Interviewer: The binder covers a patch of strands and an adjoining helix on a Roadblock/LAMTOR2 domain-containing protein from a Candidatus Helarchaeota archaeon.

The target sequence is: MSYDDLVNNIMTQNPSITAIAIESNGSIIYQTSNWDLSGDLSSVIGIWSSSQGGGSLNIQGIKYICLEVIPERLIATNVKGQGHIVAFKGNSGNRIITYVSPDGDTRGALAVLTELAAYF

The starting minibinder, 67 residues long, is: SREARRRAAREAIEEALRRLGIRGTFEAALAIVEEMFRSFGLPPPPEEEQVEFLREVLREWLEAMEQ

The two are predicted to dock like this:
Amino acid sequence: MSYDDLVNNIMTQNPSITAIAIESNGSIIYQTSNWDLSGDLSSVIGIWSSSQGGGSLNIQGIKYICLEVIPERLIATNVKGQGHIVAFKGNSGNRIITYVSPDGDTRGALAVLTELAAYF
Amino acid sequence: SREARRRAAREAIEEALRRLGIRGTFEAALAIVEEMFRSFGLPPPPEEEQVEFLREVLREWLEAMEQ
């Protein structure tokens, strides 16, 4: 499955996911045109890999407070109503980082990424 | 002690709520934090971690109000 097909599948299943980036080995290998994580990626991966298991992260000027940070996934939210981050590590070790709209289905976002983990 | 840390956390959180003009107690605020975790499909963490999350939320709101 191409990344275009994967991303279309994800966004069709959960339309509240409106931006996606895919990371491999510290680099962005795919991102939707409305989102550029290249300047924020190293700090996101740093938080995800830390032994502290939490904290906050910034993506394109929006601060997200982490709810869960474990090797398999990173879940964070902006407490001023500017949306959520739901991120998951796929079976190959690549990481998908998604933005979920403020009213969006964050539980469903996690479920979709979990279901499709074999494809990234 | 754990009880002393909890009492200090209650005082700090309830002071932050007063500065924000929010009616509520430490217990009510923690219940909201637990519901937030459940809404993401996550088990609520131990109370100490919920308190840290709540303090960060309140700090963000206080900073926004003061700008």
């Amino acid at each position: 499955m191409s990344y275009d097909d994967l991303v279309n599948n994800i966004m069709t299943q959960n339309p509240s996911i409106t931006a996606i980036a895919i990371e491999s080995n510290g680099s962005i290998i795919y991102q939707t045109s409305n989102w550029d994580l290249s300047g924020d990626l190293s700090s996101v991966i740093g938080i995800w890999s830390s032994s502290q298991g939490g904290g906050s992260l910034n993506i394109q000027g929006i601060k997200y407070i982490c709810l869960e940070v474990i090797p398999e996934r990173l879940i964070a939210t902006n407490v001023k109503g500017q949306g959520h981050i739901v991120a998951f590590k796929g079976n190959s070790g690549n990481r998908i980082i998604t933005y979920v709209s403020p009213d969006g289905d964050t539980r469903g976002a996690l479920a979709v990424l979990t279901e499709l983990a074999a494809y990234f | 002690s754990r009880e002393a840390r909890r009492r200090a956390a209650r005082e700090a959180i309830e002071e932050a709520l007063r500065r924000l003009g929010i009616r509520g107690t430490f217990e009510a605020a923690l219940a909201i934090v637990e519901e937030m975790f459940r809404s993401f499909g996550l088990p609520p963490p131990p109370e100490e971690e919920q308190v840290e999350f709540l303090r960060e939320v309140l700090r963000e709101w206080l900073e926004a109000m003061e700008q």

How do they meet?

Designer: None of these binders has been made or tested, so structures and outcomes alike are computed. The binder's second helix and following loop cover the target's Leu67 and Ile75, reaching Thr106 and Arg107. Its third helix lies across the target's Lys63, Ile65 and Val79. Each mutant is compared with the working design, the best so far.

Interviewer: Does leucine 42 to aspartate make this a better binder?

Designer: No, a far worse one is predicted, with no reliable pose. The binder's Leu42, in the loop, rests on the target's Leu67, Glu68 and Ile75. Aspartate probably suffers from bringing negative charge beside a glutamate and two greasy side chains.

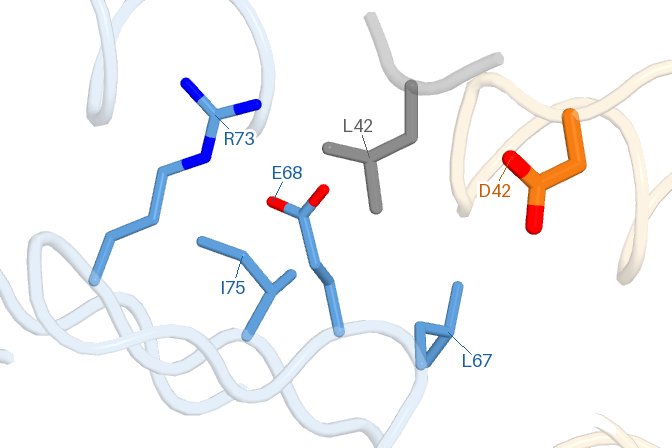
Leucine 42 to aspartate is overlaid near the target's Leu67, Glu68 and Ile75, with the old side chain gray, the new orange and target residues blue. Only one of the repeated predictions is pictured each time, with dashes for its possible hydrogen bonds; the text goes by what most predictions agree on, which may be fewer bonds.

Interviewer: Do phenylalanine 37 to leucine and phenylalanine 40 to glutamine do anything to binding?

Designer: Yes, they greatly weaken predicted binding, leaving no dependable pose. Both rings, on the second helix, touch the target's Leu67, and the binder's Phe40 also reaches Ile75, His84 and Thr106. Losing that nonpolar cover may explain it, though I can't divide the blame.

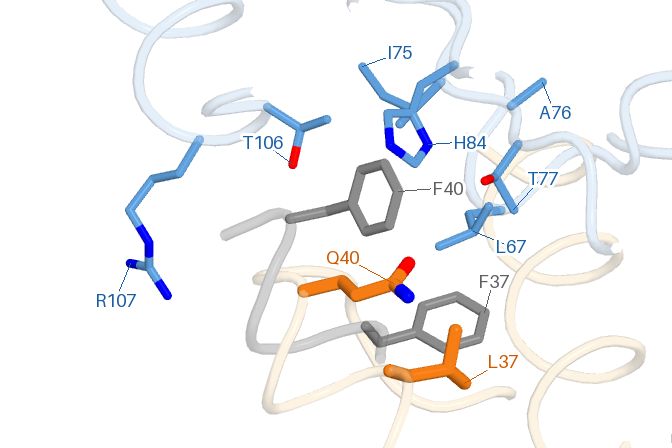
Phenylalanine 37 to leucine and phenylalanine 40 to glutamine are overlaid near the target's Leu67, Ile75 and His84.

Interviewer: Does isoleucine 32 to tryptophan reduce binding?

Designer: No, it increases predicted binding, and Trp32 enters the working design. Neither residue at this second-helix position steadily touches the target. Elsewhere, the binder's Ser39 gains a backbone hydrogen bond to the target's Thr106, Phe53 meets Cys66, and Trp61 settles against Val79. The effect seems indirect, perhaps through how the binder's helices sit together.

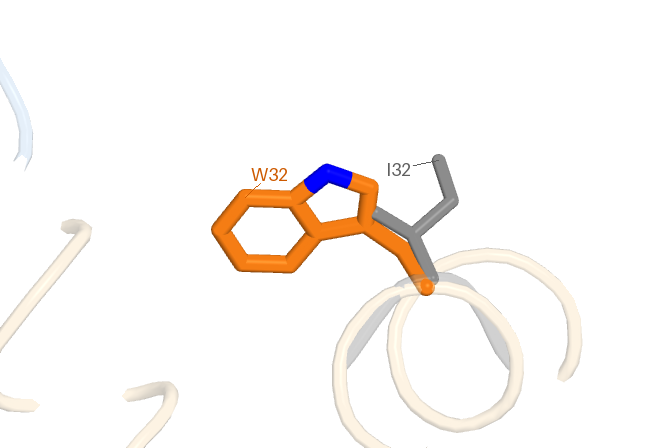
Isoleucine 32 to tryptophan is shown with no target residue close enough to draw.

Interviewer: Can you tell me whether methionine 36 to tyrosine, phenylalanine 37 to leucine, phenylalanine 40 to arginine and glutamate 60 to arginine improve or worsen binding?

Designer: They worsen it greatly in the prediction. The binder sits differently, and none of the four keeps a steady contact. The first three lose the target's Leu67, and position 60, on the third helix, loses its salt bridge to the target's Lys63. Arginine plausibly suits neither a greasy patch nor a neighboring lysine.

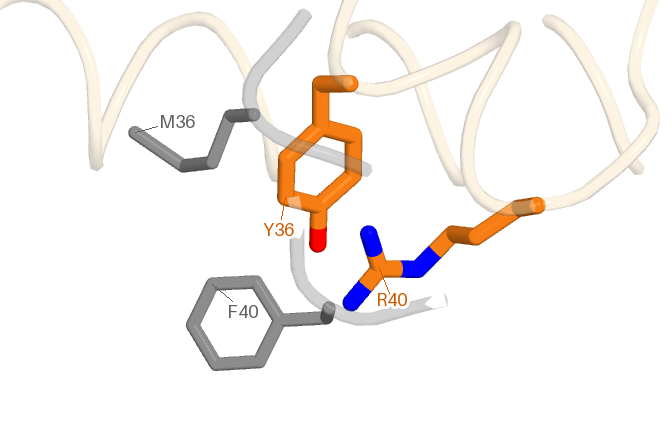
Phenylalanine 40 to arginine and methionine 36 to tyrosine are shown with the old binder laid onto the mutant's pose and no target residue drawn.

Interviewer: Say whether glutamate 56 to tyrosine hurts or helps.

Designer: It hurts predicted binding. This third-helix glutamate touches the target's Ile65, and tyrosine adds Lys63 and Val79. But the binder's Met36, Phe53 and Trp61 each lose a contact. The ring may unsettle the fit, and it removes a favorable charge near that lysine.

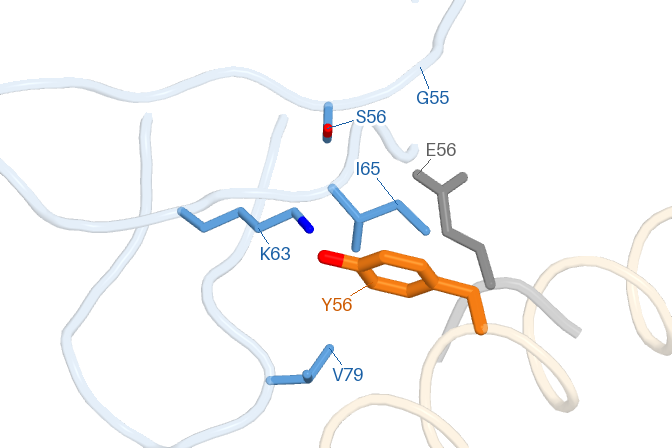
Glutamate 56 to tyrosine is shown beside the target's Lys63, Ile65 and Val79.

Interviewer: How would arginine 38 to valine, phenylalanine 40 to threonine, leucine 42 to tyrosine and glutamate 56 to aspartate change engagement with the target?

Designer: Modelled engagement weakens sharply, and no convincing pose emerges. These positions normally supply a backbone hydrogen bond to the target's Arg107 and packing on Leu67, Ile75 and Ile65. Threonine is probably too small to replace the ring, but any of the four could contribute.

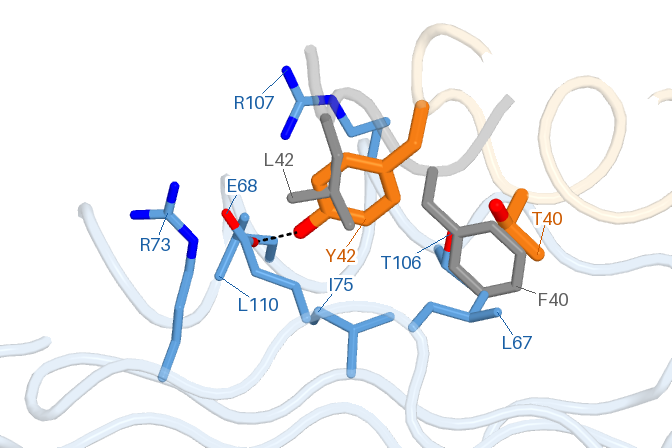
Phenylalanine 40 to threonine and leucine 42 to tyrosine are shown near the target's Leu67, Glu68 and Ile75.

Interviewer: Do serine 39 to leucine and glutamate 56 to valine make a better binder?

Designer: No, the prediction is much worse. Position 39 keeps its backbone hydrogen bond to the target's Thr106, and position 56 still touches Ile65. The binder's Met36 loses the target's Leu67, and Phe53 loses Cys66, but those changes hardly explain so large a drop.

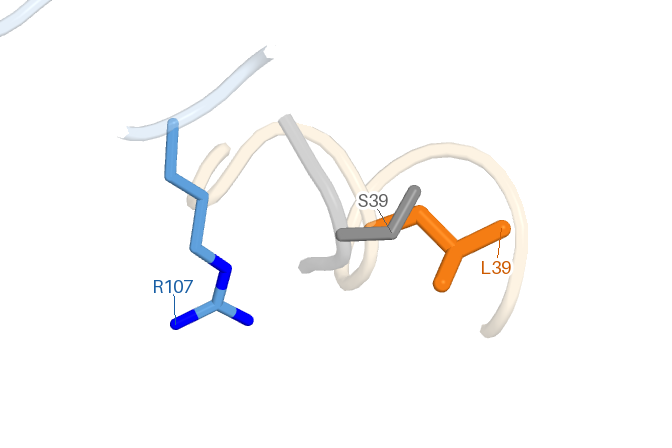
Serine 39 to leucine is shown beside the target's Arg107.

Interviewer: Do phenylalanine 53 to leucine and glutamate 56 to histidine affect binding at all?

Designer: Yes, they are predicted to weaken it severely. The binder's Phe53, on the third helix, spans the target's Ile65, Cys66 and Leu67, while leucine reaches only Leu67. Histidine keeps the Ile65 contact, and the binder's Leu42 slips off Leu67. Reduced coverage and the lost charge could both matter.

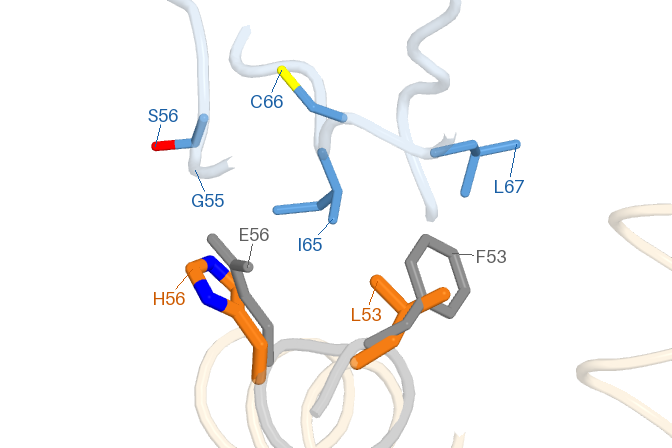
Phenylalanine 53 to leucine and glutamate 56 to histidine are shown by the target's Ile65, Cys66 and Leu67.

Interviewer: Do phenylalanine 37 to glutamine, glycine 41 to tyrosine, leucine 42 to phenylalanine and tryptophan 61 to leucine reduce binding?

Designer: Yes, predicted binding falls steeply, with no trustworthy pose. The mutant removes a ring from the target's Leu67 and the tryptophan that hydrogen-bonds to the backbone of the target's Val79. It may also crowd the binder's loop, where Gly41 only grazes the target's Arg107.

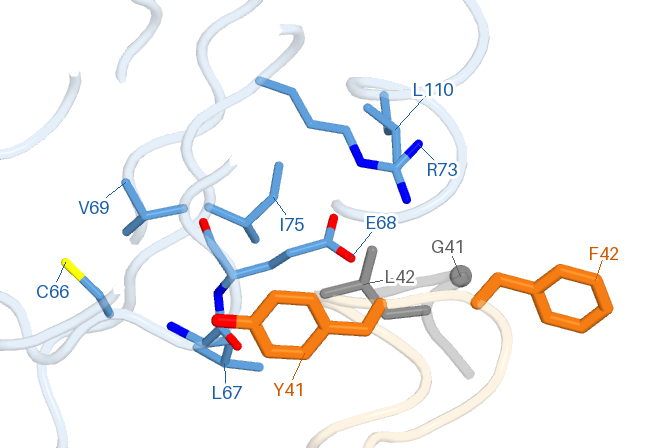
Leucine 42 to phenylalanine and glycine 41 to tyrosine are overlaid near the target's Leu67, Glu68 and Ile75.

Interviewer: Do phenylalanine 40 to asparagine and glutamate 60 to aspartate improve or worsen binding?

Designer: They worsen predicted binding considerably, and the pose becomes uncertain. Aspartate keeps the charge that pairs with the target's Lys63. I suspect the small, polar asparagine more, since it replaces a ring spanning the target's Leu67, Ile75, Thr77, His84 and Thr106.

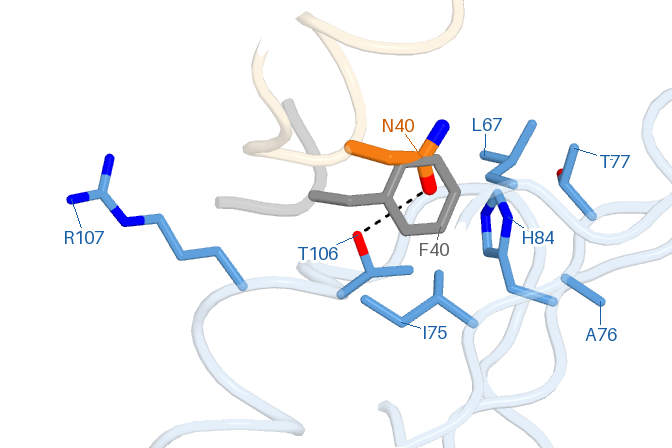
Phenylalanine 40 to asparagine is shown near the target's Leu67, Ile75, Thr77 and His84.

Interviewer: Say whether phenylalanine 37 to tyrosine, with valine 57 to alanine, hurts or helps.

Designer: The pair helps predicted binding, and both join the working design. Tyrosine keeps a ring on the target's Leu67 and adds a hydrogen bond to its backbone, presumably through the hydroxyl. Alanine, on the third helix, still touches the target's Val79. The binder's Phe40 gains the target's Val86, Phe53 gains Thr77, and Ser39 forms a backbone-to-backbone hydrogen bond with Arg107, although Leu42 loses Leu67. The binder may be seating more snugly, through either mutation or both.

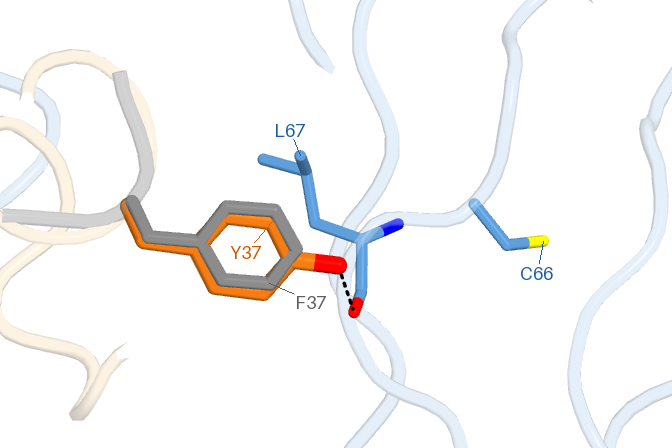
Phenylalanine 37 to tyrosine is shown beside the target's Cys66 and Leu67.

Interviewer: How would serine 39 to proline, glycine 41 to aspartate, glutamate 60 to glutamine and tryptophan 61 to leucine change engagement?

Designer: They weaken modelled engagement. Aspartate gains a salt bridge to the target's Arg107, and glutamine a hydrogen bond to its Ser56. But the bridges to the target's Lys63 and Lys80 vanish, proline loses the backbone bond with Arg107, and leucine cannot hydrogen-bond to Val79. The losses apparently outweigh the gains.

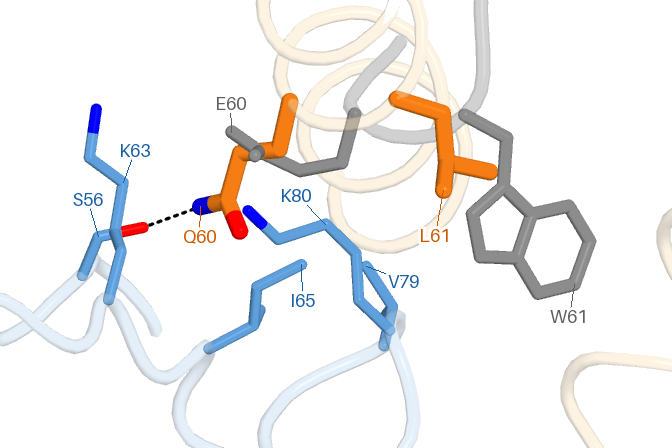
Glutamate 60 to glutamine and tryptophan 61 to leucine are shown by the target's Ser56, Lys63 and Val79.

Interviewer: Does arginine 10 to lysine make a better binder?

Designer: No, it's predicted to be about the same, so the arginine stays. This first-helix position has no steady target contact with either residue, and the charge is preserved.

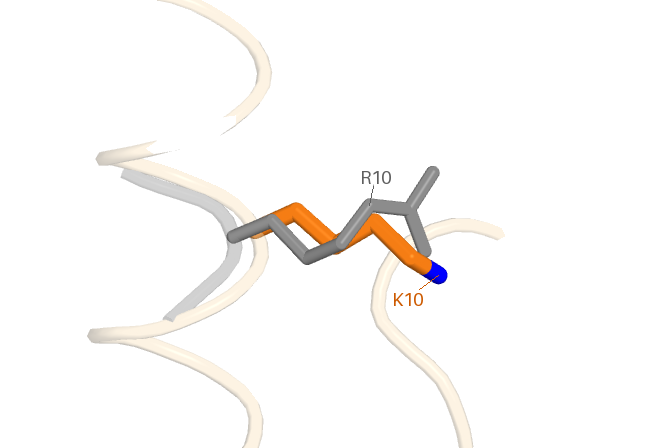
Arginine 10 to lysine is shown with no target residue within drawing range.

Interviewer: Does alanine 57 to isoleucine do anything to binding?

Designer: Yes, it weakens predicted binding. Both residues touch the target's Val79. The binder's Leu42 regains the target's Leu67, but Phe40 loses Thr77 and Val86, and Ser39 loses its bond with Arg107. This partly reverses the changes that came with Ala57 and Tyr37, suggesting that a small residue here lets the binder settle closer.

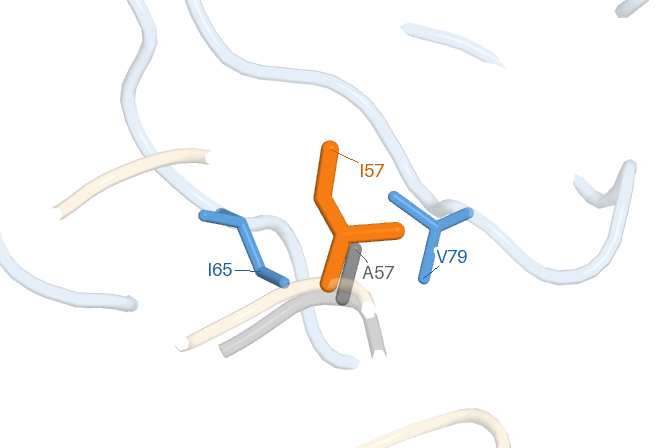
Alanine 57 to isoleucine is shown beside the target's Ile65 and Val79.

Interviewer: Does glutamate 56 to phenylalanine reduce binding?

Designer: Yes, markedly, in the prediction. The glutamate now forms a salt bridge with the target's Lys63, which phenylalanine gives up while touching Gly55 and Ile65. The binder's Ser39 also loses the target's Arg107, and Phe40 loses Val86. As with tyrosine, extra nonpolar surface seems a poor trade for the charge.

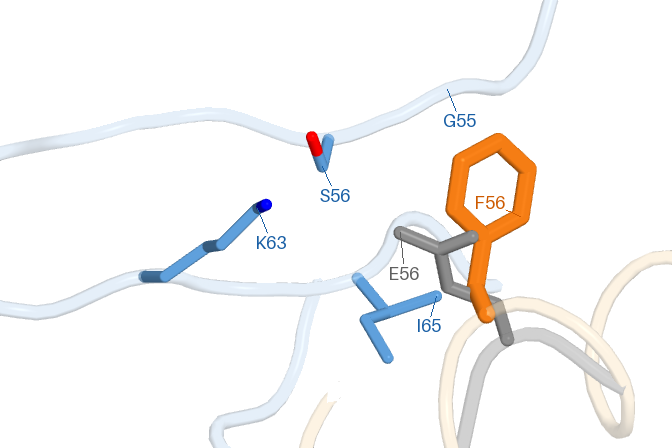
Glutamate 56 to phenylalanine is shown near the target's Gly55, Lys63 and Ile65.

Interviewer: Do tyrosine 37 to glutamine, phenylalanine 40 to leucine, glutamate 56 to leucine and alanine 64 to asparagine improve or worsen binding?

Designer: They worsen it heavily, as modelled. Glutamine preserves both interactions with the target's Leu67, and asparagine, on the third helix, moves closer to the target's Lys80. However, the binder's Leu40 retains only Leu67 and Thr106, Leu56 cannot pair with Lys63, and Ser39 loses both hydrogen bonds. Even a hydrophobic substitute seems unable to fill the space of Phe40, though that mutation isn't isolated.

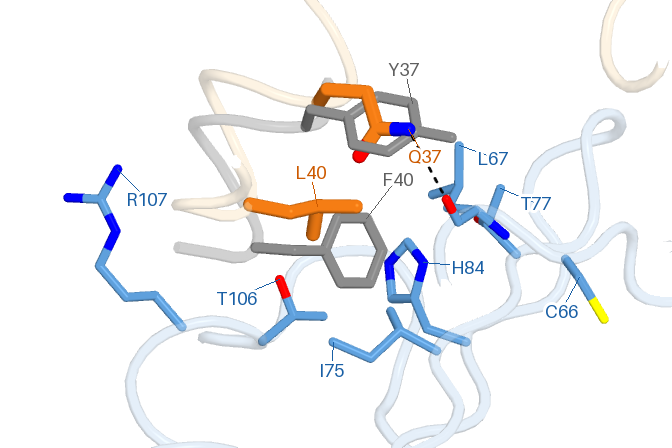
Phenylalanine 40 to leucine and tyrosine 37 to glutamine are shown by the target's Leu67, Ile75 and Thr106.

Interviewer: Say whether methionine 36 to valine, leucine 42 to alanine, glutamate 49 to arginine and glutamate 60 to aspartate hurt or help.

Designer: They help predicted binding, and all four enter the working design. Valine still touches the target's Leu67. Alanine only brushes the target's Glu68, Arg73 and Ile75, and arginine, on the third helix, comes just within reach of its Gly53 and Gly54. Aspartate keeps the bridge to the target's Lys63 but lets go of Val79 and Lys80, while the binder's Glu56 now packs against Lys63 too. These contacts don't clearly explain the gain. They do suggest that position 42 needs little bulk, so the trouble with aspartate there was probably its charge.

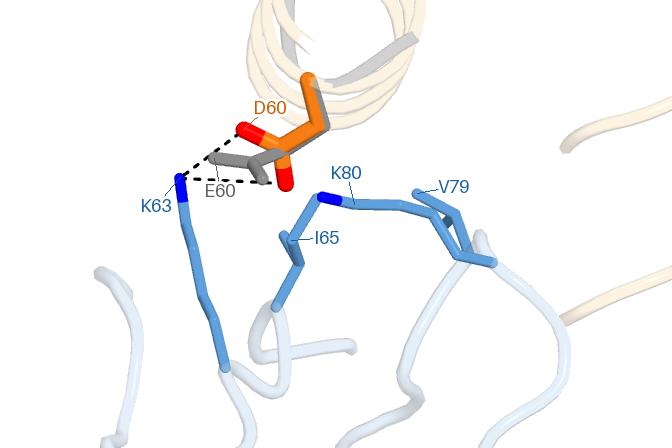
Glutamate 60 to aspartate is shown near the target's Lys63, Val79 and Lys80.

Interviewer: How would tyrosine 37 to methionine and phenylalanine 40 to arginine change engagement?

Designer: Predicted engagement drops drastically, with no credible pose. Methionine lacks the hydroxyl for bonding to the backbone of the target's Leu67, and arginine brings charge to the largely nonpolar site around it. Both probably cost something.

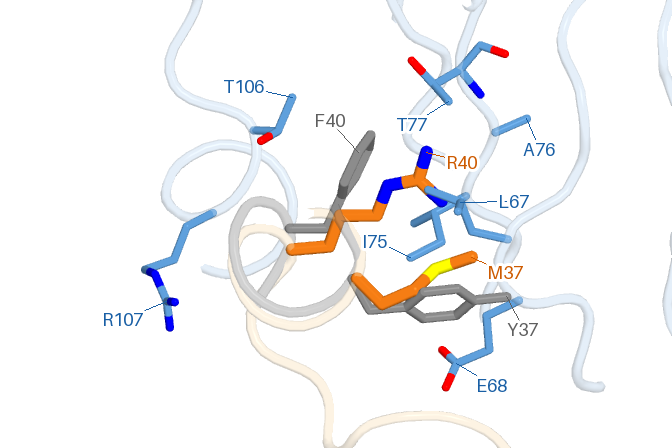
Tyrosine 37 to methionine and phenylalanine 40 to arginine are overlaid near the target's Leu67, Ile75 and Thr106.

Interviewer: Does phenylalanine 40 to lysine make a better binder?

Designer: No, a much worse one is predicted, without a settled pose. This mutation stands alone, so position 40 itself matters. The ring lies against the target's Leu67, Ile75, Thr77, His84, Val86 and Thr106. A flexible, charged lysine probably cannot match that fit, consistent with the decline of every mutant that replaces this phenylalanine.

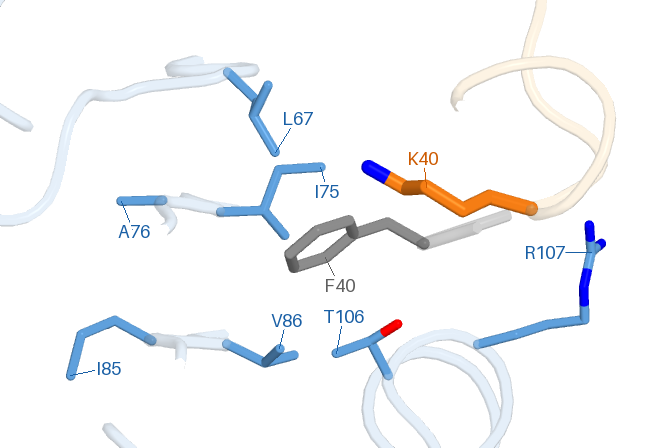
Phenylalanine 40 to lysine is overlaid near the target's Leu67, Ile75, Val86 and Thr106.

Interviewer: Which design comes out best overall?

Designer: The one carrying Trp32, Val36, Tyr37, Ala42, Arg49, Ala57 and Asp60. Its predicted binding is far better than the starting binder's, and its interface is modelled with confidence.

Its sequence is: SREARRRAAREAIEEALRRLGIRGTFEAALAWVEEVYRSFGAPPPPEERQVEFLREALRDWLEAMEQ

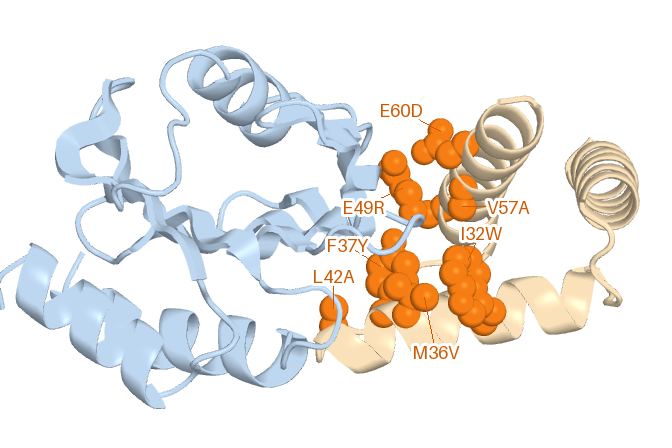
The whole final complex shows the target in pale blue, the binder in pale orange and side chains that differ from the start as orange spheres.

Interviewer: What does this target want from a binder?

Designer: The predictions favor nonpolar cover over the target's Leu67 and its neighbors, centered on the binder's Phe40 and flanked by Val36, Phe53 and Tyr37, which adds a hydrogen bond. The binder's Arg38 and Ser39 supply backbone hydrogen bonds at the target's Thr106 and Arg107.

Along the binder's third helix, they favor acidic residues at 56 and 60 facing the target's Lys63, with a small residue at 57 and tryptophan at 61 against the target's Val79. The binder's Trp32 appears to help indirectly.

They argue against replacing the binder's Phe40, putting negative charge at 42, trading Glu56 for an aromatic ring, or adding bulk at 57.